# Mutating a minibinder against bacteriohemerythrin

The starting design is a 70-residue minibinder that lays its first helix across a largely helical face of bacteriohemerythrin, a bacterial protein. Its second helix contributes little direct contact. Every structure and binding effect described here is a computational prediction, not a measurement.

Target sequence: MQQKYINWDEKFSVHVEIIDSQHKKLFESINTLLQLMEKEIIIEDLEEILDDMFDYFDYHFSSEEKLIKKHPEFEHHRQRHLEFINNVKEYNNKFLAKDPEIIAEKMFVFLSEWLQNHILREDRYSFDYLQKHNLLKDEA

Starting binder: NLEAQHHFMMMKIFDAEEKVGFLNFVVKLFKSSVSEGDKEKLKIAEEILEEIAVIQEKLASIREKIEKLQ

Predicted complex (target, then binder):
């Protein structure tokens, strides 16, 4: 099955410019996996791309967590970020040397679905709640 | 209050959907690593993926119903 690039559009907006910008960069990073898969995969390039992407996820989660700190379910949201990134890194490390083309394909599909769903569901509900209760302005 | 309880329910169903999605990913990786000659492991992995798909469909139905409680 041929994979398609993922495209950011306004339905993914959480109405916070810095976070929307970081989500766009994550879309671009995930699409780089697909670009890499369109040619012969060099393991070192794949490893570097995935490591950089996971580092950017960590950076992005940290930025998001600073903004959502007053949310009643903040600790649960933070724990989901930690579980996601640690699990993905662990499984990537386990399978990367065995078959880089398989890990690249499965990782692209998983990350693209996870990111889009996470933004549309948990992120949007969290930021909507914070905005409705005037809890985002404390950082300004 | 009811808004906070509704938000809590939404967060819980999202969490369940994410965990099942990650399990789906792990099973797909396992299946891809299994030798084509190991037909028993391939069949079991396929059965697990089929059951996960049913669970995902039911979780989506539950999420839609929780959204209607809003």
């Amino acid at each position: 099955m041929q994979q398609k690039y993922i495209n950011w559009d306004e339905k993914f907006s959480v109405h916070v410019e810095i976070i929307d910008s970081q989500h766009k960069k994550l879309f671009e990073s995930i699409n780089t996996l697909l670009q890499l898969m369109e040619k012969e995969i060099i393991i070192e390039d794949l490893e570097e791309i995935l490591d950089d992407m996971f580092d950017y996820f960590d950076y992005h989660f940290s930025s998001e967590e600073k903004l959502i700190k007053k949310h009643p379910e903040f600790e649960h949201h933070r724990q989901r970020h930690l579980e996601f990134i640690n699990n993905v890194k662990e499984y990537n490390n386990k399978f990367l040397a065995k078959d880089p083309e398989i890990i690249a394909e499965k990782m692209f599909v998983f990350l693209s679905e996870w990111l889009q769903n996470h933004i549309l569901r948990e992120d949007r509900y969290s930021f909507d709640y914070l905005q409705k209760h005037n809890l985002l302005k404390d950082e300004a | 209050n009811l808004e906070a309880q509704h938000h809590f329910m939404m967060m819980k169903i999202f969490d369940a959907e994410e965990k099942v999605g990650f399990l789906n990913f792990v099973v797909k990786l396992f299946k891809s690593s299994v030798s084509e000659g190991d037909k028993e492991k391939l069949k079991i992995a396929e059965e697990i993926l089929e059951e996960i798909a049913v669970i995902q469909e039911k979780l989506a139905s539950i999420r839609e119903k929780i959204e209607k409680l809003q």

Along the binder's first helix, His7, Met10, Met11 and Phe14 gather around the target's Tyr125. A charged stretch, including Asp15, Glu18 and Lys19, faces the target's Arg80, Glu83 and Trp114. Beyond it, the binder's Phe22, Phe25, Val26 and Leu29 cover the area around the target's Tyr91 and Phe110. Each mutant is made from, and compared with, the current lead, the best design up to that point.

## The Tyr91 patch and the second helix

What does L29V do to the starting design? The mutant is predicted to bind much more tightly and becomes the current lead. Leu29 rests against the target's Tyr91, Phe95, Ile103 and Lys106, whereas valine reaches only Tyr91 and Lys106. The binder's Phe25 gains contact with Tyr91 as Phe22 loses it. Perhaps the shorter side chain lets the helix settle more comfortably.

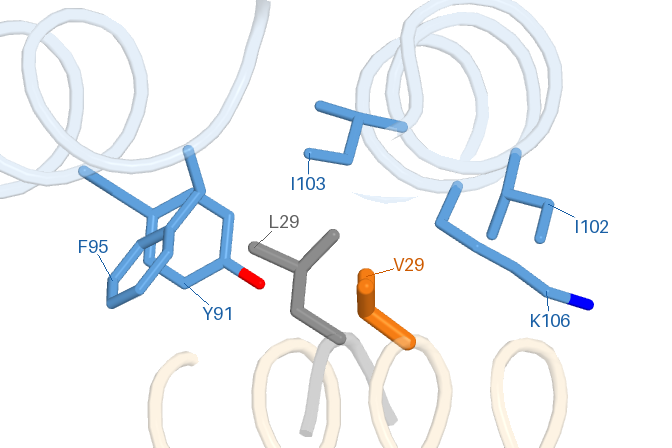
L29V beside the target's Tyr91, Phe95, Ile103 and Lys106, with the old side chain gray, the new one orange and target residues blue. Only one of the repeated predictions is pictured each time, with dashes for its possible hydrogen bonds; some don't hold up in repeat predictions, and the text doesn't count them.

How does E46D, in the second helix, compare? Predicted binding is tighter, so this mutation joins L29V in the current lead. Neither acid makes lasting contact with the target, and the interface does not explain the gain.

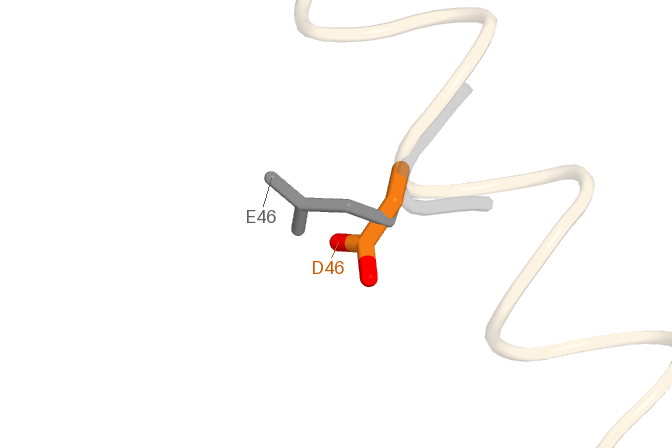
E46D, with no target residue near enough to draw.

## Along the first helix

What follows from E18F? The mutant is predicted to bind more weakly. Glu18 lies against the target's Arg80 and Trp114 and hydrogen-bonds to Trp114 and His118, though it sits near the like-charged Glu122. Phenylalanine touches Glu83, Phe84, Asn87 and Trp114 but cannot form those bonds. The new packing apparently fails to replace an acid at this site.

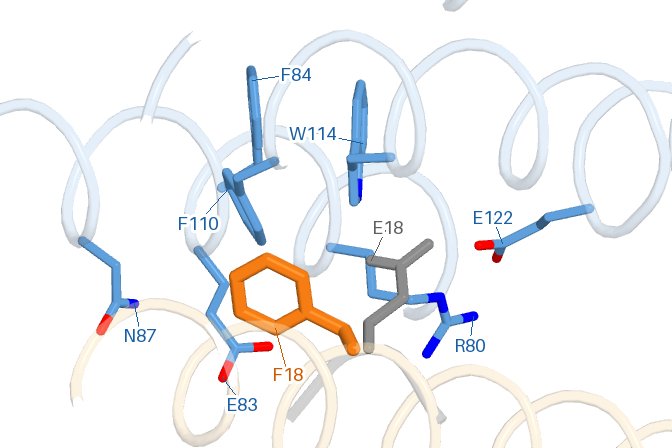
E18F among target residues including Arg80, Phe84 and Trp114.

And F22H? Much weaker binding is predicted. Phe22 sits against the target's Asn87 and Phe110; histidine keeps the Phe110 contact and hydrogen-bonds to Asn87. Elsewhere, the binder's Phe8 leaves the target's His76, and Phe14 leaves Arg80. The new bond probably cannot make up for a smaller, more polar ring in a hydrophobic patch.

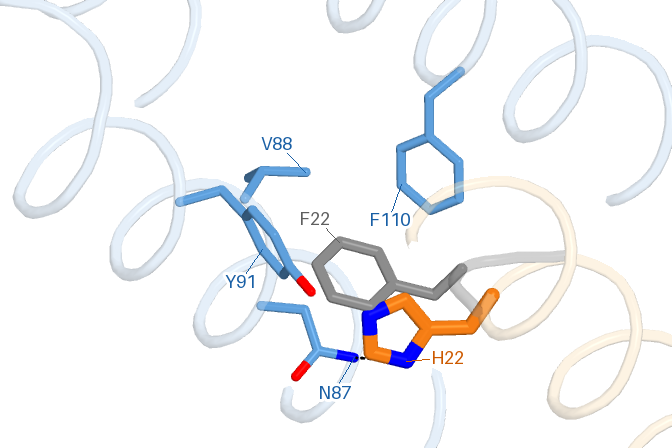
F22H with the target's Asn87, Val88, Tyr91 and Phe110.

How does F14L fare? It is predicted to bind more weakly. Phe14 spans the target's Arg80, Arg121, Glu122 and Tyr125, while leucine reaches only the arginines. Both side chains are hydrophobic, so the ring's breadth and shape seem to matter.

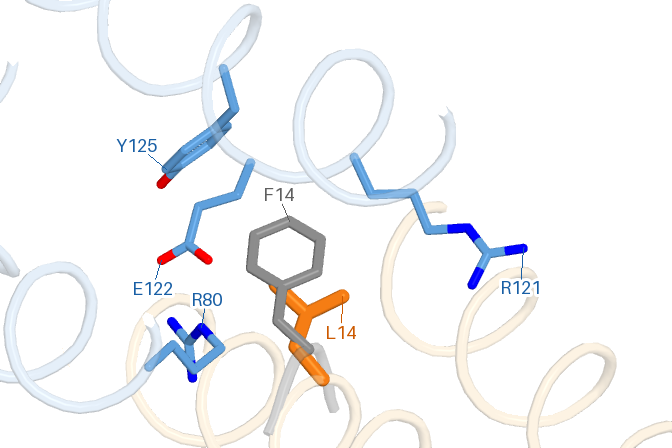
F14L with the target's Arg80, Arg121, Glu122 and Tyr125.

What happens with V26E? The prediction is for far weaker binding. Val26 lies against the target's Tyr91, and glutamate finds no stable partner. A charged group that favors water is probably a poor cover for this aromatic surface.

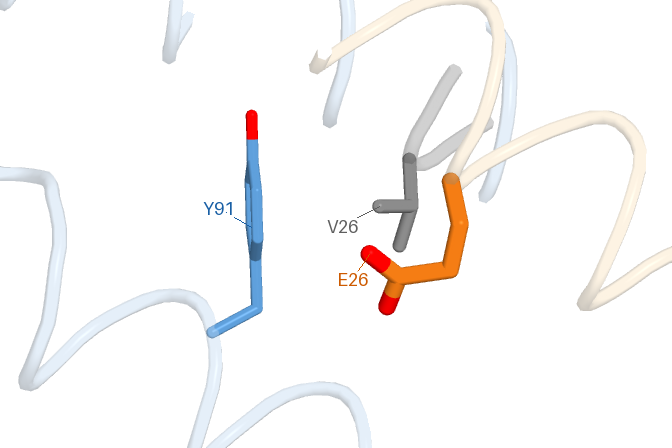
V26E next to the target's Tyr91.

What about E3D? Predicted binding is essentially unchanged, and the current lead stays. In that design Glu3 only grazes the target's Tyr129 and His133, and aspartate makes no persistent contact. There seems to be little to lose here.

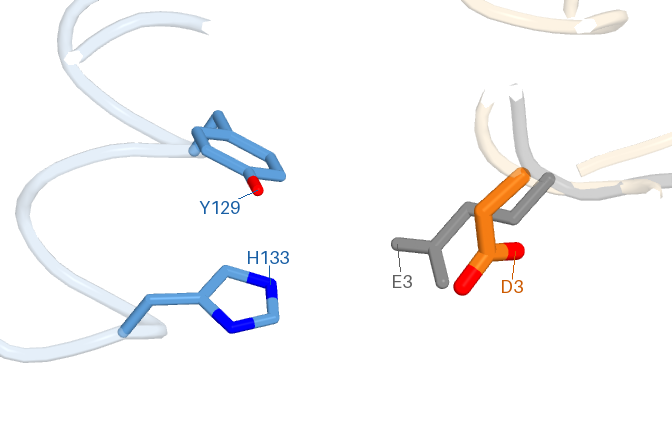
E3D near the target's Tyr129 and His133.

How does M10Y affect binding? The mutant is predicted to bind more weakly. Tyrosine touches the target's Tyr125 just as methionine does, but the binder's Phe14 loses its own contact with that ring. A bulky, rigid residue may crowd a neighbor that flexible methionine accommodates.

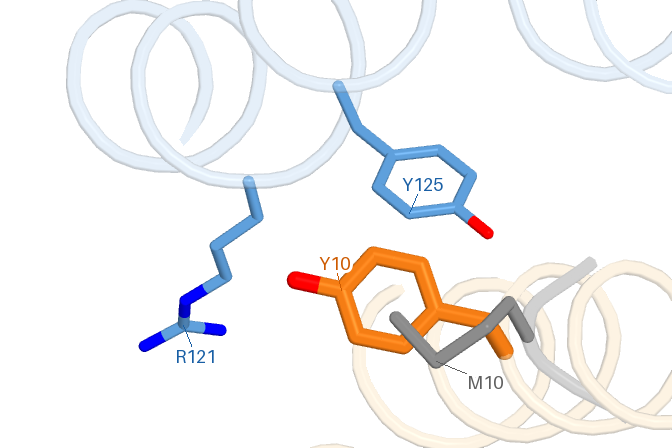
M10Y beside the target's Arg121 and Tyr125.

What is the effect of K19F? Binding is predicted to be much weaker. Lys19 forms a salt bridge with the target's Glu83, whereas phenylalanine merely brushes Arg80. The binder's Glu18 gains a salt bridge to Arg80, but Phe14 slips off that residue. The ring appears to give up a charge pair with little packing in return.

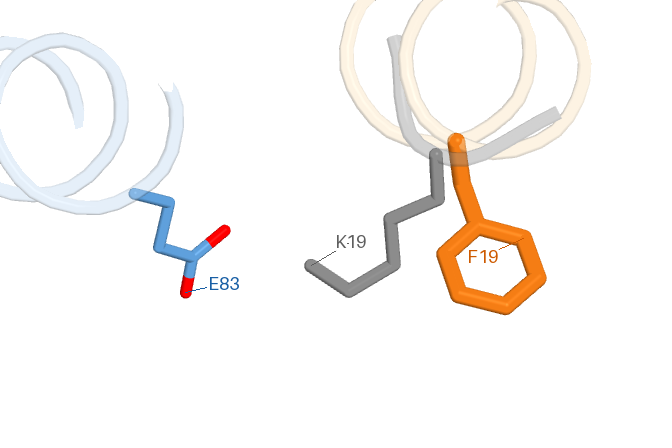
K19F near the target's Glu83.

What comes of F25L? This mutant is predicted to bind far more weakly. Leucine retains the contacts with the target's Lys106, Met107 and Phe110 but loses Tyr91. Although the binder's Phe22 now reaches Tyr91, the result suggests that position 25 needs a ring broad enough to span the patch.

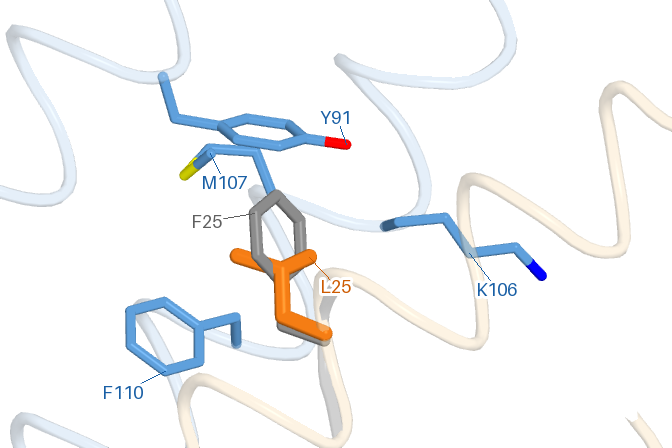
F25L with the target's Tyr91, Lys106, Met107 and Phe110.

How does E18R turn out? The model predicts much weaker binding. Arginine forms a salt bridge with the target's Glu122, but it brings positive charge close to Arg80 and loses glutamate's hydrogen bonds to Trp114 and His118. As with phenylalanine, removing the acid seems costly, and repulsion from Arg80 may add to the penalty.

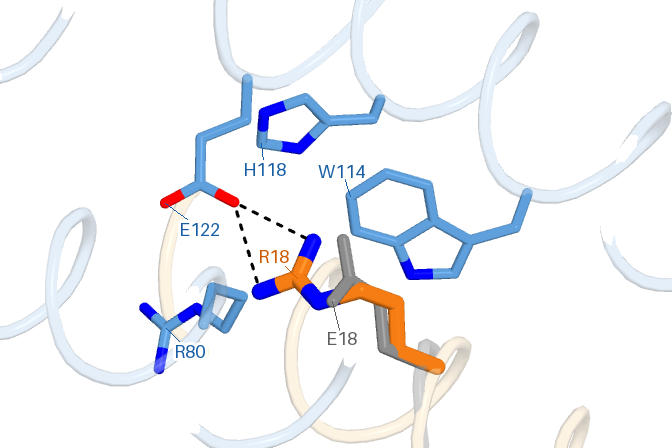
E18R among the target's Arg80, Trp114, His118 and Glu122.

What does F8H change? It is predicted to bind more weakly. Phe8 leans on the target's His76, while histidine has only a glancing contact with Glu73. The more hydrophobic ring probably holds this end of the helix down better.

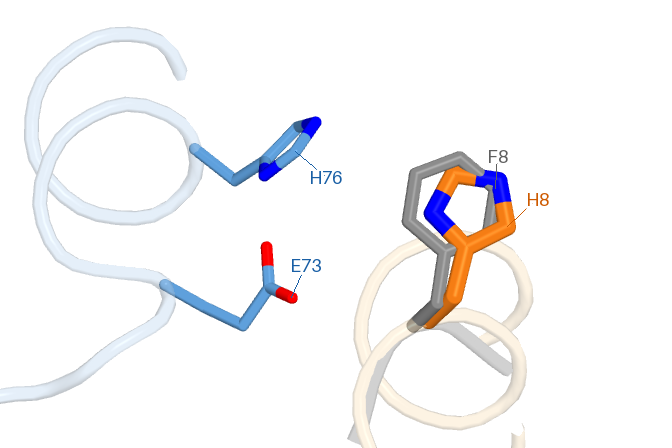
F8H with the target's Glu73 and His76.

And F14Y, which adds a hydroxyl? Weaker binding is predicted. Tyrosine keeps contact with the target's Arg121 but loses Arg80, Glu122 and Tyr125, and the binder's Met10 also leaves Tyr125. Together with F14L, this suggests a site that suits phenylalanine's particular shape, with little room for the hydroxyl.

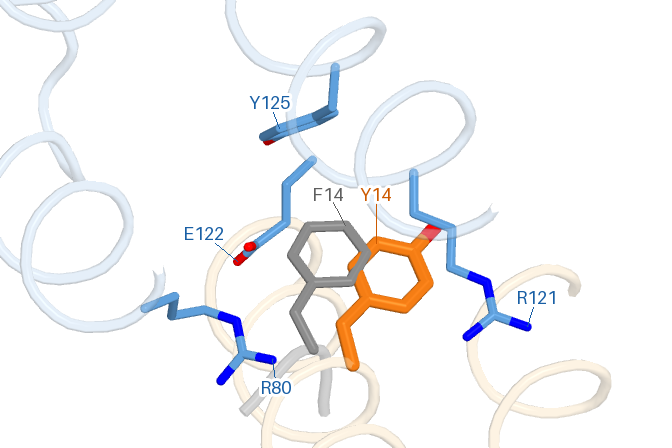
F14Y with the target's Arg80, Arg121, Glu122 and Tyr125.

Where does the charge reversal K19E lead? The mutant is predicted to bind more weakly. Glutamate pairs with the target's Arg80 but sits near Glu83, trading lysine's attraction for repulsion. Both mutations here point to the value of the Glu83 salt bridge, and the substitute pairing may explain why this one costs less than K19F.

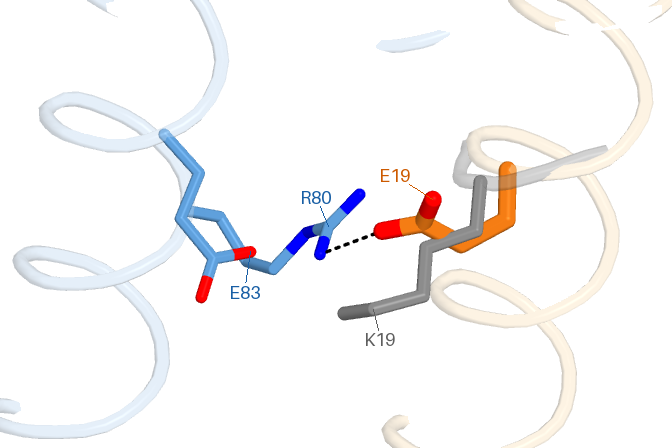
K19E with the target's Arg80 and Glu83.

How does V26S compare? It is predicted to bind much more weakly. Serine hardly reaches the target's Tyr91, where valine sits in contact. Since neutral serine and charged glutamate both fare badly, the likely common cause is the loss of nonpolar packing.

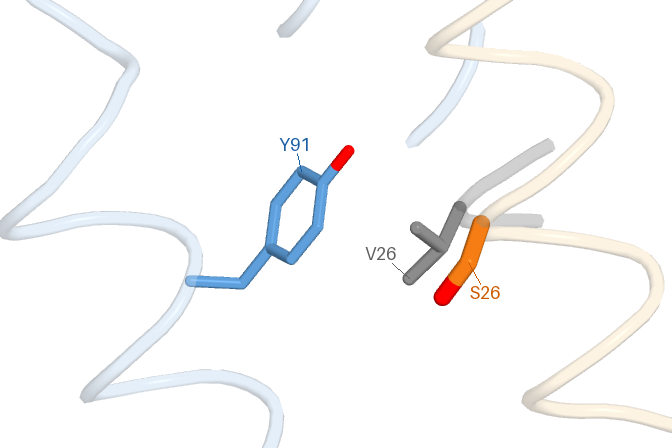
V26S next to the target's Tyr91.

What does E18D do? The mutant is predicted to bind more tightly and becomes the current lead. Aspartate keeps the contact with the target's Arg80 and the hydrogen bond to Trp114. It gives up the His118 bond and the packing against Trp114, but it is no longer close to Glu122, and the binder's Phe22 regains Tyr91. Unlike phenylalanine or arginine, the shorter acid preserves the negative charge, and it plausibly does so with less repulsion than glutamate.

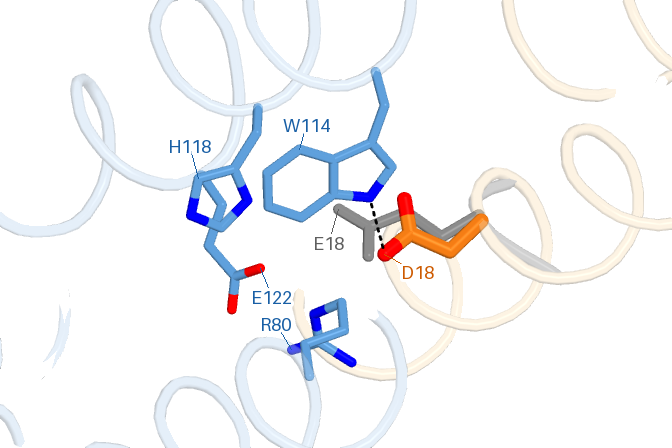
E18D among the target's Arg80, Trp114, His118 and Glu122.

## The whole interface

The best design overall carries L29V, E46D and E18D. It is predicted to bind much more tightly than the starting design, and its interface is modelled with confidence.

Final binder: NLEAQHHFMMMKIFDAEDKVGFLNFVVKVFKSSVSEGDKEKLKIADEILEEIAVIQEKLASIREKIEKLQ

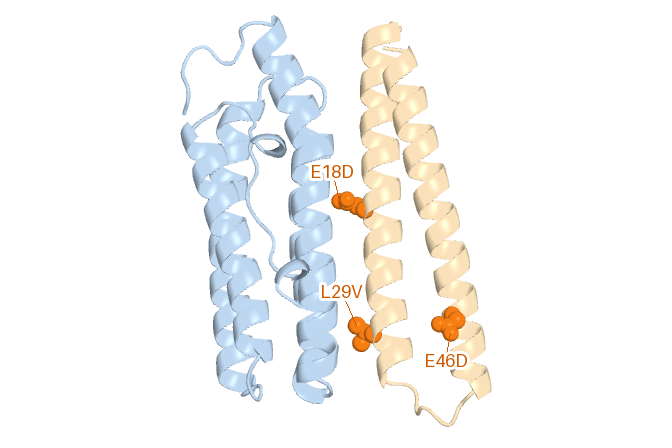
The final complex, with the target pale blue, the binder pale orange and side chains that differ from the start shown as orange spheres.

The predictions favor a helix with hydrophobic anchors on either side of a charged middle. Around the target's Tyr91 and Phe110, they favor phenylalanine at binder positions 22 and 25 and compact valine at 26 and 29. Toward the target's His76 and Tyr125, they favor phenylalanine at binder positions 8 and 14 and flexible methionine at 10.

In the middle, binder position 18 does best with a short acid facing the target's Arg80 and Trp114, and position 19 with lysine facing Glu83. Binder position 3 accepts either acid, while aspartate is favored at 46 for reasons the contacts do not reveal.

The changes to avoid, according to the predictions, are polar residues at binder positions 8, 22 and 26, leucine in place of the rings at 14 and 25, tyrosine at 10 or 14, and removal or reversal of the charges at 18 and 19.